The target is a UPF0033 domain-containing protein, from the family that includes the small sulfur carrier TusA. The binder is an 87-residue, three-helix minibinder, changed by a few substitutions at a time. Everything reported here, poses and binding effects alike, is a computer prediction; nothing was measured.

Target sequence: MSDFKVAPDGLEVAAVLDAKGLSCPMPLLRTKKEIGKLKSGEILQVDGTDPGSRNDIPGWCERAGHEYLGEKEESGYISFFIKKG
Starting binder sequence: SYEELVRELIRSIAELKRAVNILKEEGKLSFDQMRRARSLIRTSREIASELREAIRKGESFGEYDEIDVRLLIEIIEETIEELEALQ

Structure prediction before any mutation:
């Protein structure tokens, strides 16, 4: 399965985590730390370059009770959008 | 050192995550891949136990703080559970 969920435009994010250059599992570690600082309903943007995050982040959101809003491909990185549950 | 154990745990997570992805994409691991994964699970559980004790004692983890270590232990346990569920 090569189809990835695309995030809607115009999302209002509460925080942006820069995880570019980090390899598994560091993007997920940093995501877990940063989302813990947010309030329920707030959106975290995670910017990363590790292709494994395209599976790790949605999978973790499902297990952790967060809503995965999708990703956006950028120039040289991917932005992932997570709504804290 | 405890920092080296943390780095070993990090490498084990990365390798076990690759095994999870193989299972999701191909439906099975080879004999050698499965044997390697079982070895990593066993050693990772031992490392996690040692790191929990180190946290209890207030030991230092170098560049990693106690919160990092607690979260890494969570991640390895979640990864092991995911791998075992795909079998």
């Amino acid at each position: 399965m090569s189809d990835f969920k695309v995030a809607p435009d115009g999302l209002e994010v509460a925080a942006v985590l820069d995880a570019k250059g980090l390899s598994c599992p560091m993007p997920l570690l940093r995501t877990k730390k940063e989302i813990g600082k947010l309030k329920s309903g707030e959106i975290l943007q995670v910017d990363g370059t590790d292709p494994g995050s395209r599976n790790d982040i949605p999978g973790w959101c499902e297990r952790a009770g967060h809503e995965y809003l999708g990703e956006k491909e950028e120039s040289g990185y991917i932005s992932f959008f997570i709504k804290k549950g | 050192s405890y920092e080296e154990l943390v780095r070993e745990l990090i490498r084990s997570i990365a390798e076990l995550k690759r095994a999870v992805n193989i299972l999701k994409e191909e439906g099975k691991l080879s004999f050698d891949q499965m044997r390697r994964a079982r070895s990593l699970i066993r050693t990772s559980r031992e490392i996690a136990s040692e790191l929990r004790e180190a946290i209890r004692k207030g030991e230092s983890f170098g560049e990693y703080d106690e919160i990092d270590v607690r979260l890494l232990i969570e991640i390895i346990e979640e990864t092991i559970e995911e791998l075992e569920a795909l079998q």

The target's site joins a short loop (S23, C24, P25) to helical residues of two kinds. M26, L28 and L29 are greasy; K32, K33 and R63 are positively charged. N55, D56 and W60 complete it, D56 being the acidic one. The starting binder, the first incumbent, sets I10 and I13 of helix 1 against P25, while K17 pairs with D56 but sits near the like-charged R63. In helix 3, L71, L72 and I75 cover L28, L29 and the lysines, I67 lies on K33, and acidic residues pair with K32, K33 and R63.

Trial 1: A14W and L71W

A14, in helix 1, only grazes target C24; L71, in helix 3, lies against L29, K32 and K33. Both become tryptophan. The variant is a far poorer predicted binder, and the incumbent stays. The model finds no dependable placement, so no new contacts can be read. Tryptophan's bulk may be too much for the space.

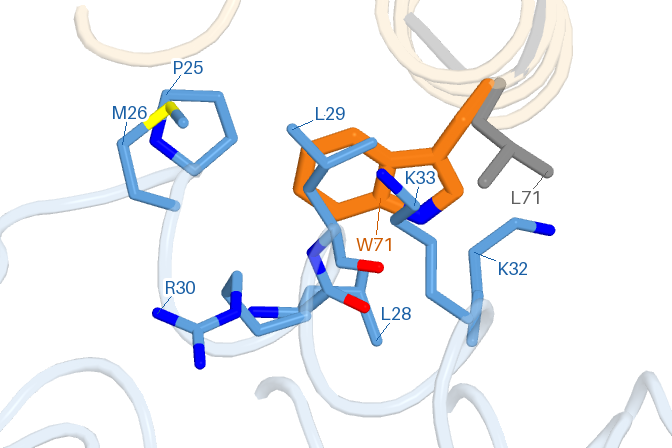
L71W near target residues L29, K32 and K33, on the earlier design's pose; old side chain gray, new one orange, target residues blue. Each close-up shows one of several predicted models, with close polar atoms joined by dashes; the discussion ignores those that don't recur across predictions.

Trial 2: I10L, E74Q and I75R

Binder I10 touches P25, E74 forms a salt bridge with K32, and I75 nestles against L28, L29 and K32. With these three substitutions, the modelled interaction gets far weaker, and the incumbent is kept. Again no placement is reliable. A charged arginine probably suits the greasy L28 and L29 poorly, though the trial cannot separate the three changes.

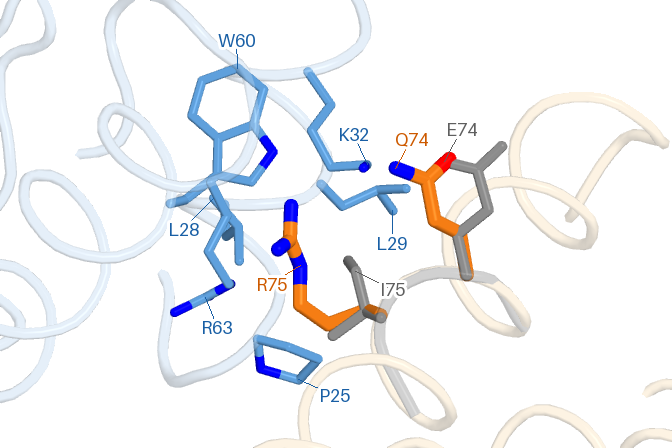
I75R and E74Q near target residues L28, L29 and K32, on the earlier design's pose.

Trial 3: I13L and D65V

I13 rests on P25 from helix 1, and D65, in the loop before helix 3, forms a salt bridge with K33. The pair of substitutions is predicted to be very harmful, so the incumbent remains. The pose is too uncertain to read. Valine has no charge to offer K33, which may contribute.

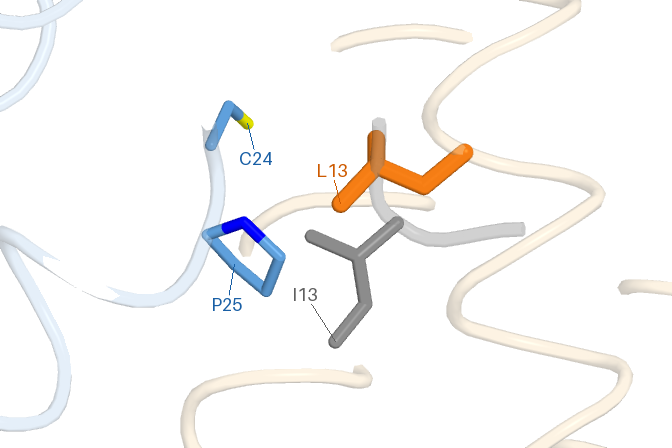
I13L near target residues C24 and P25.

Trial 4: E25F and L72A

E25, near the end of helix 1, has no steady target contact, while L72 covers L29 from helix 3. The variant is predicted to bind worse, though not drastically so, and the incumbent holds. F25 still finds no partner, and A72 just brushes L29. I10 gains M26 and A14 gains C24, apparently without making up the difference. Alanine's small size likely leaves L29 less covered.

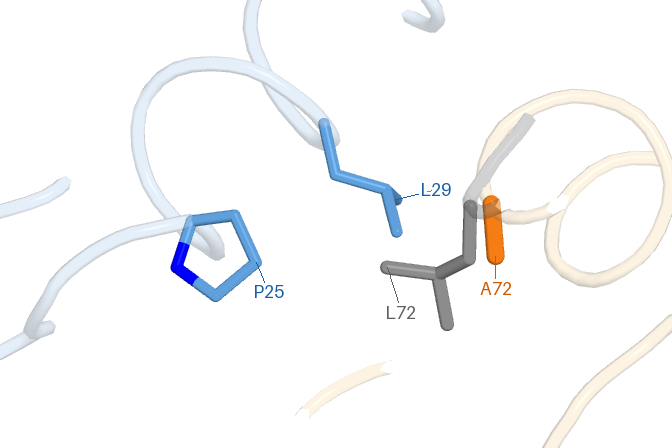
L72A near target residues P25 and L29.

Trial 5: A14V, E74I and E78N

A14 grazes C24; E74 and E78, both in helix 3, each form a salt bridge with K32. With all three replaced, the modelled interface deteriorates badly, and the incumbent stays. No trustworthy pose emerges. Removing two negative charges that face a lysine is a plausible cause.

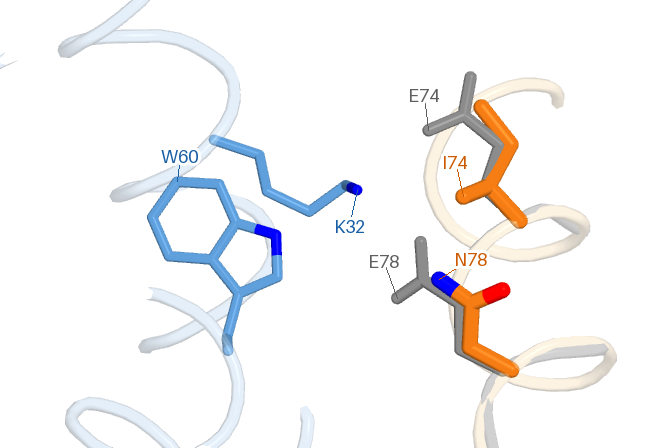
E78N and E74I near target residues K32 and W60, on the earlier design's pose.

Trial 6: S39M, I67L and L71I

S39, in helix 2, has no steady target contact. I67 lies on K33, and L71 on L29, K32 and K33. This variant is a better predicted binder and becomes the incumbent. M39 still reaches nothing steadily, while L67 and I71 keep their predecessors' partners. The contacts therefore don't explain the gain, and it belongs to the trio rather than to any one change.

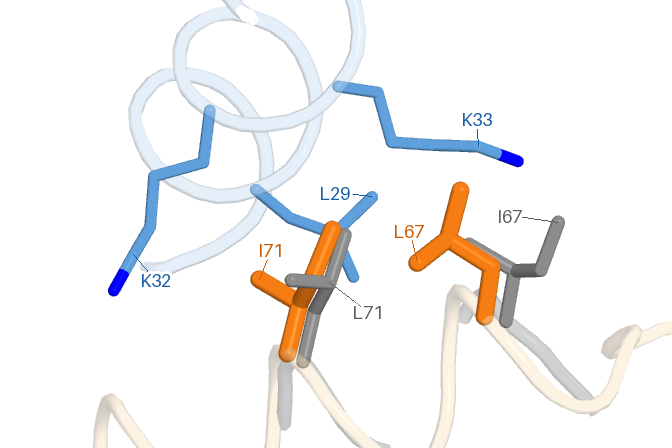
L71I and I67L near target residues L29, K32 and K33.

Trial 7: K17E and D32R

K17, in helix 1, touches C24 and pairs with D56, but has the like charge of R63 nearby. D32, at the start of helix 2, touches nothing steadily. The modelled interface improves, and this variant is the new incumbent. The pose shifts: E17 has no steady partner, R32 lies against N55, R36 forms a salt bridge with D56, and M39 reaches C24. I10 and I13 let go of P25. Relief from the K17–R63 repulsion may help, but the shift prevents assigning credit to either substitution.

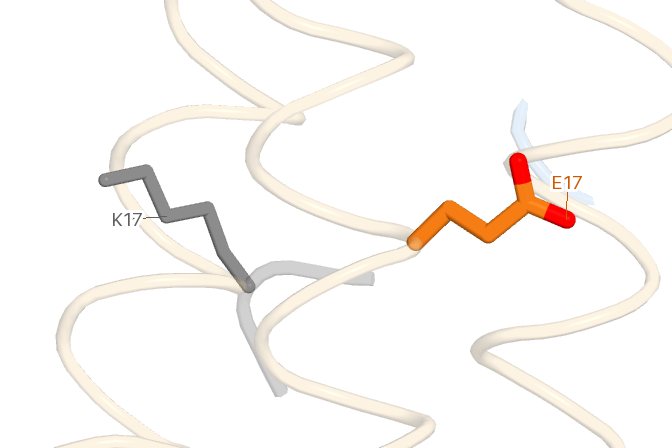
K17E, with the old binder laid onto the new pose; no target residue is close enough to be drawn.

Trial 8: K57R and S60R

K57, late in helix 2, and S60, in the following loop, have no steady target contacts. Together the substitutions are predicted to be harmless, neither helping nor hurting, and the incumbent is retained. Neither arginine reaches the target steadily, which fits the lack of effect.

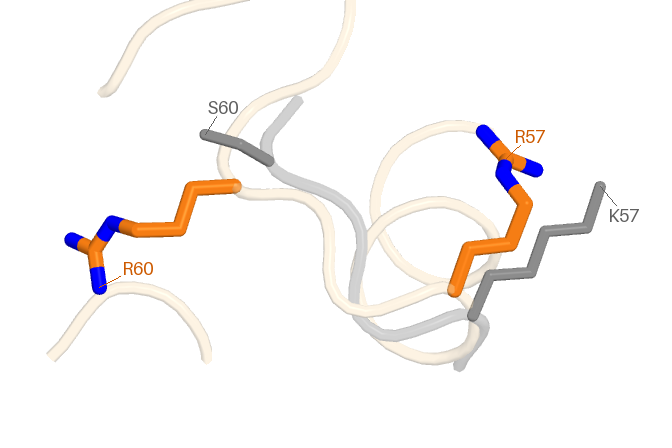
K57R and S60R; no target residue is close enough to be drawn.

Trial 9: Y2M, A19L and L40I

Y2 and A19, in helix 1, lack steady target contacts; L40, in helix 2, lies on P25. The variant is predicted to bind far worse, leaving the incumbent in place. Its pose is unreliable, and the contacts offer no clear reason: L40I is a mild change, and the other two sites don't touch the target.

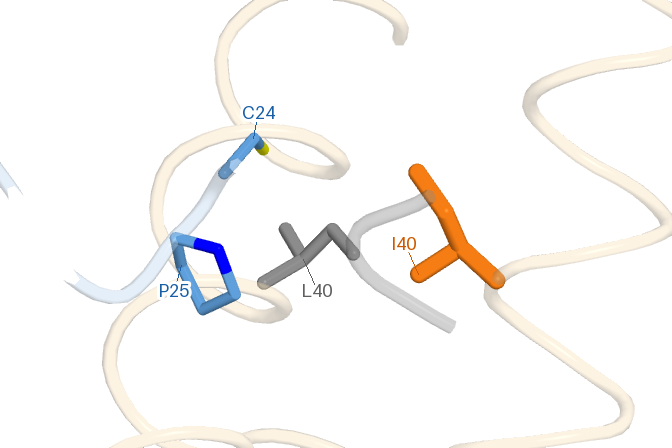
L40I near target residues C24 and P25, on the earlier design's pose.

Trial 10: R36Q, M39L and E78K

R36 pairs with D56, M39 touches C24, and E78 forms salt bridges with K32 and R63. Substituting all three makes a far poorer predicted binder; the incumbent stands. The pose shifts, Q36 loses D56, L39 only skims S23, and K78 pairs with D56 instead. T43 also loses its side-chain hydrogen bond to the backbone of C24. Reversing the charge at 78, beside basic residues, is a likely problem.

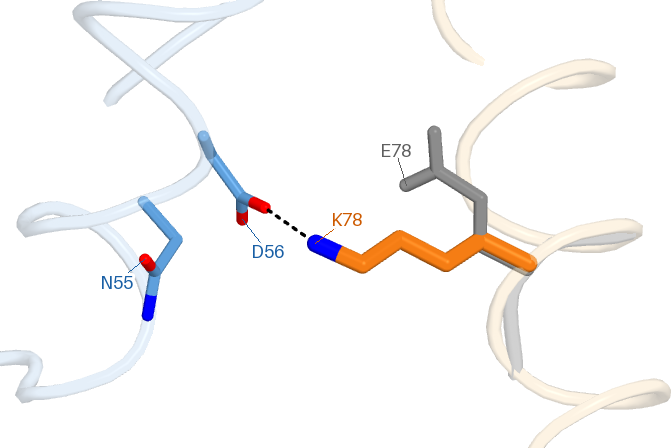
E78K near target residues N55 and D56, with the old binder laid onto the new pose.

Trial 11: I47F and E82W

I47, in helix 2, grazes M26, and E82, in helix 3, forms a salt bridge with R63. The modelled interaction becomes far weaker, and the incumbent is unchanged. In a shifted pose, F47 reaches P25 and W82 lies against R63, but D65 loses K33 and I75 loses P25. Tryptophan keeps contact with R63 without the negative charge, which may be the costlier loss.

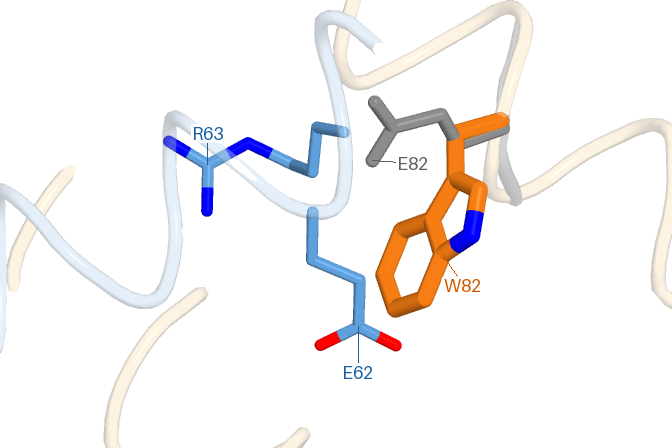
E82W near target residues E62 and R63, with the old binder laid onto the new pose.

Trial 12: R36Y, L67N and E74D

R36 pairs with D56, L67 covers K33, and E74 forms a salt bridge with K32. The trio is predicted to be very harmful, and the incumbent is kept. Y36 touches C24 and D56, N67 hardly meets K33, and D74 keeps its salt bridge. R35 gains one with D50, while I75 leaves P25. Tyrosine's lack of a positive charge to match D56 may matter.

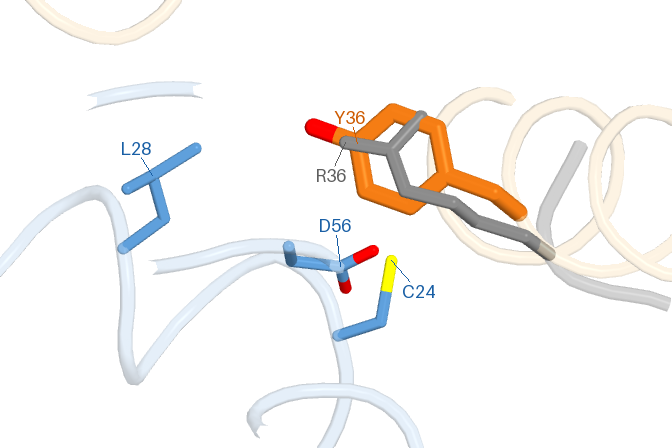
R36Y near target residues C24, L28 and D56.

Trial 13: D65E and E82Q

D65 forms a salt bridge with K33, and E82 one with R63. After these two small changes the variant is predicted to bind far worse, so the incumbent remains. The pose shifts and neither new residue holds a steady contact. R36 loses D56 and M39 loses C24, though I10 regains P25. Losing both charge pairs is the likeliest reason; E65 keeps its charge but not its partner.

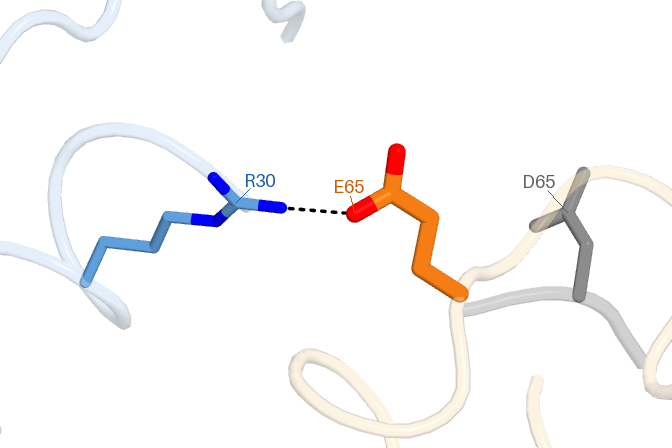
D65E near target residue R30, with the old binder laid onto the new pose.

Trial 14: L67A and L72I

L67 covers K33 and L72 covers L29, both from helix 3. The modelled interface deteriorates severely, and the incumbent holds. The pose shifts: A67 meets K32, I72 touches P25 and L29, and D65 and D68 pair with K32. R36, M39 and T43 lose their contacts with D56 and C24. Alanine's smaller size may weaken the anchoring at 67.

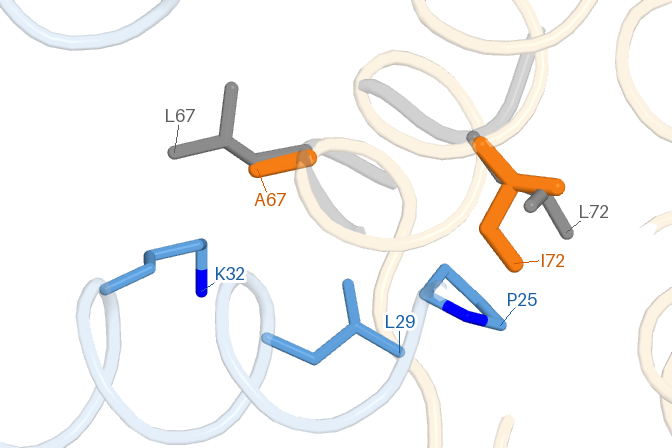
L72I and L67A near target residues P25, L29 and K32, with the old binder laid onto the new pose.

Trial 15: L67K and E78I

L67 covers K33, while E78 forms salt bridges with K32 and R63. This pair gives a far poorer predicted binder, and the incumbent stays. K67 finds no steady partner and I78 rests on R63. E81 picks up a salt bridge with R63, but L72 leaves L29 and I75 loses P25 and K32. Swapping acid for a neutral side chain at 78 probably suits this basic patch badly.

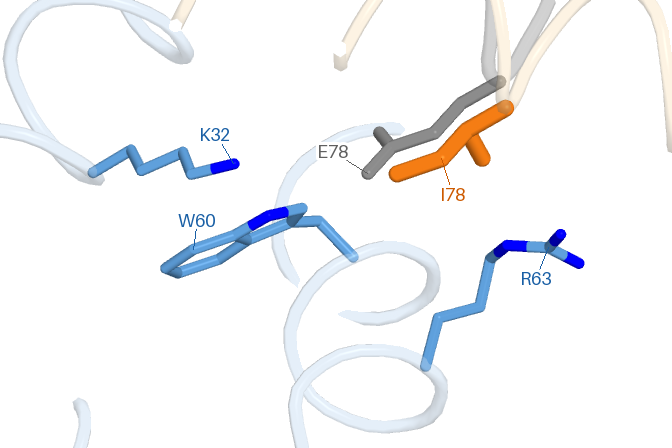
E78I near target residues K32, W60 and R63.

Trial 16: E15R, R32D and I75E

E15, in helix 1, has no steady target contact; R32 lies on N55; I75 touches P25, L28, L29 and K32. Together the substitutions are predicted to be very harmful, and the incumbent is not replaced. No pose is dependable. A charged glutamate likely fits the greasy surroundings of I75 poorly, much as arginine might have.

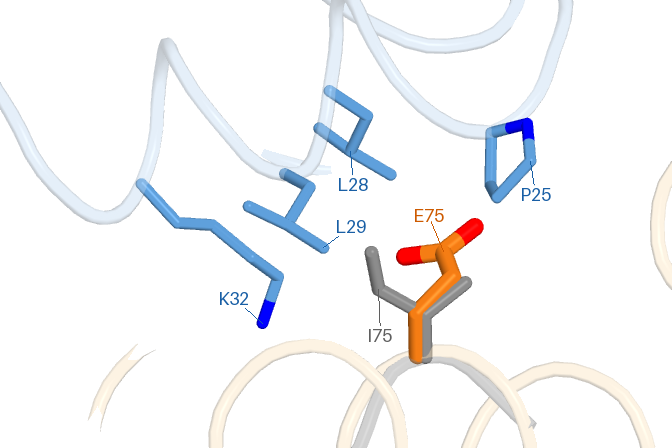
I75E near target residues P25, L28, L29 and K32, on the earlier design's pose.

The best design is the trial 7 variant, carrying K17E, D32R, S39M, I67L and L71I. It is a far better predicted binder than the start.

Final binder sequence: SYEELVRELIRSIAELERAVNILKEEGKLSFRQMRRARMLIRTSREIASELREAIRKGESFGEYDELDVRILIEIIEETIEELEALQ

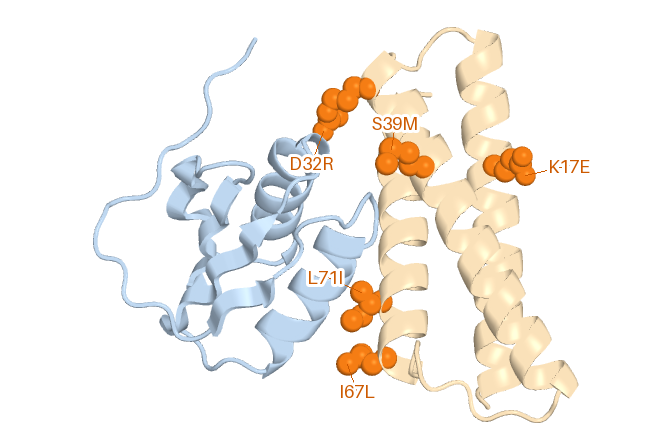
The whole final complex, target pale blue and binder pale orange, with the side chains that differ from the start as orange spheres.

What this target wants from a binder

The predictions favor a greasy strip on helix 3 flanked by acids. Positions 71, 72 and 75 meet L28 and L29 and call for medium-sized aliphatic side chains: isoleucine or leucine is accepted at 71, while both charged residues tried at 75 came with large predicted losses. Position 67 covers K33 and appears to want leucine or isoleucine, not alanine, asparagine or lysine.

Around that strip, acids at 65, 68, 74, 78 and 82 answer K32, K33 and R63. Neutral replacements at 65, 74, 78 and 82, and lysine at 78, all appeared in much poorer predicted binders. Even D65E did, so the exact acid may matter.

Helix 2 supplies the other half: R36 for D56, R32 against N55, M39, L40 and T43 around C24 and P25. Keep a positive charge at 36, and avoid tryptophan at 71 or 82. Nearly every lesson comes from substitutions made together, so each is a leaning, not a rule.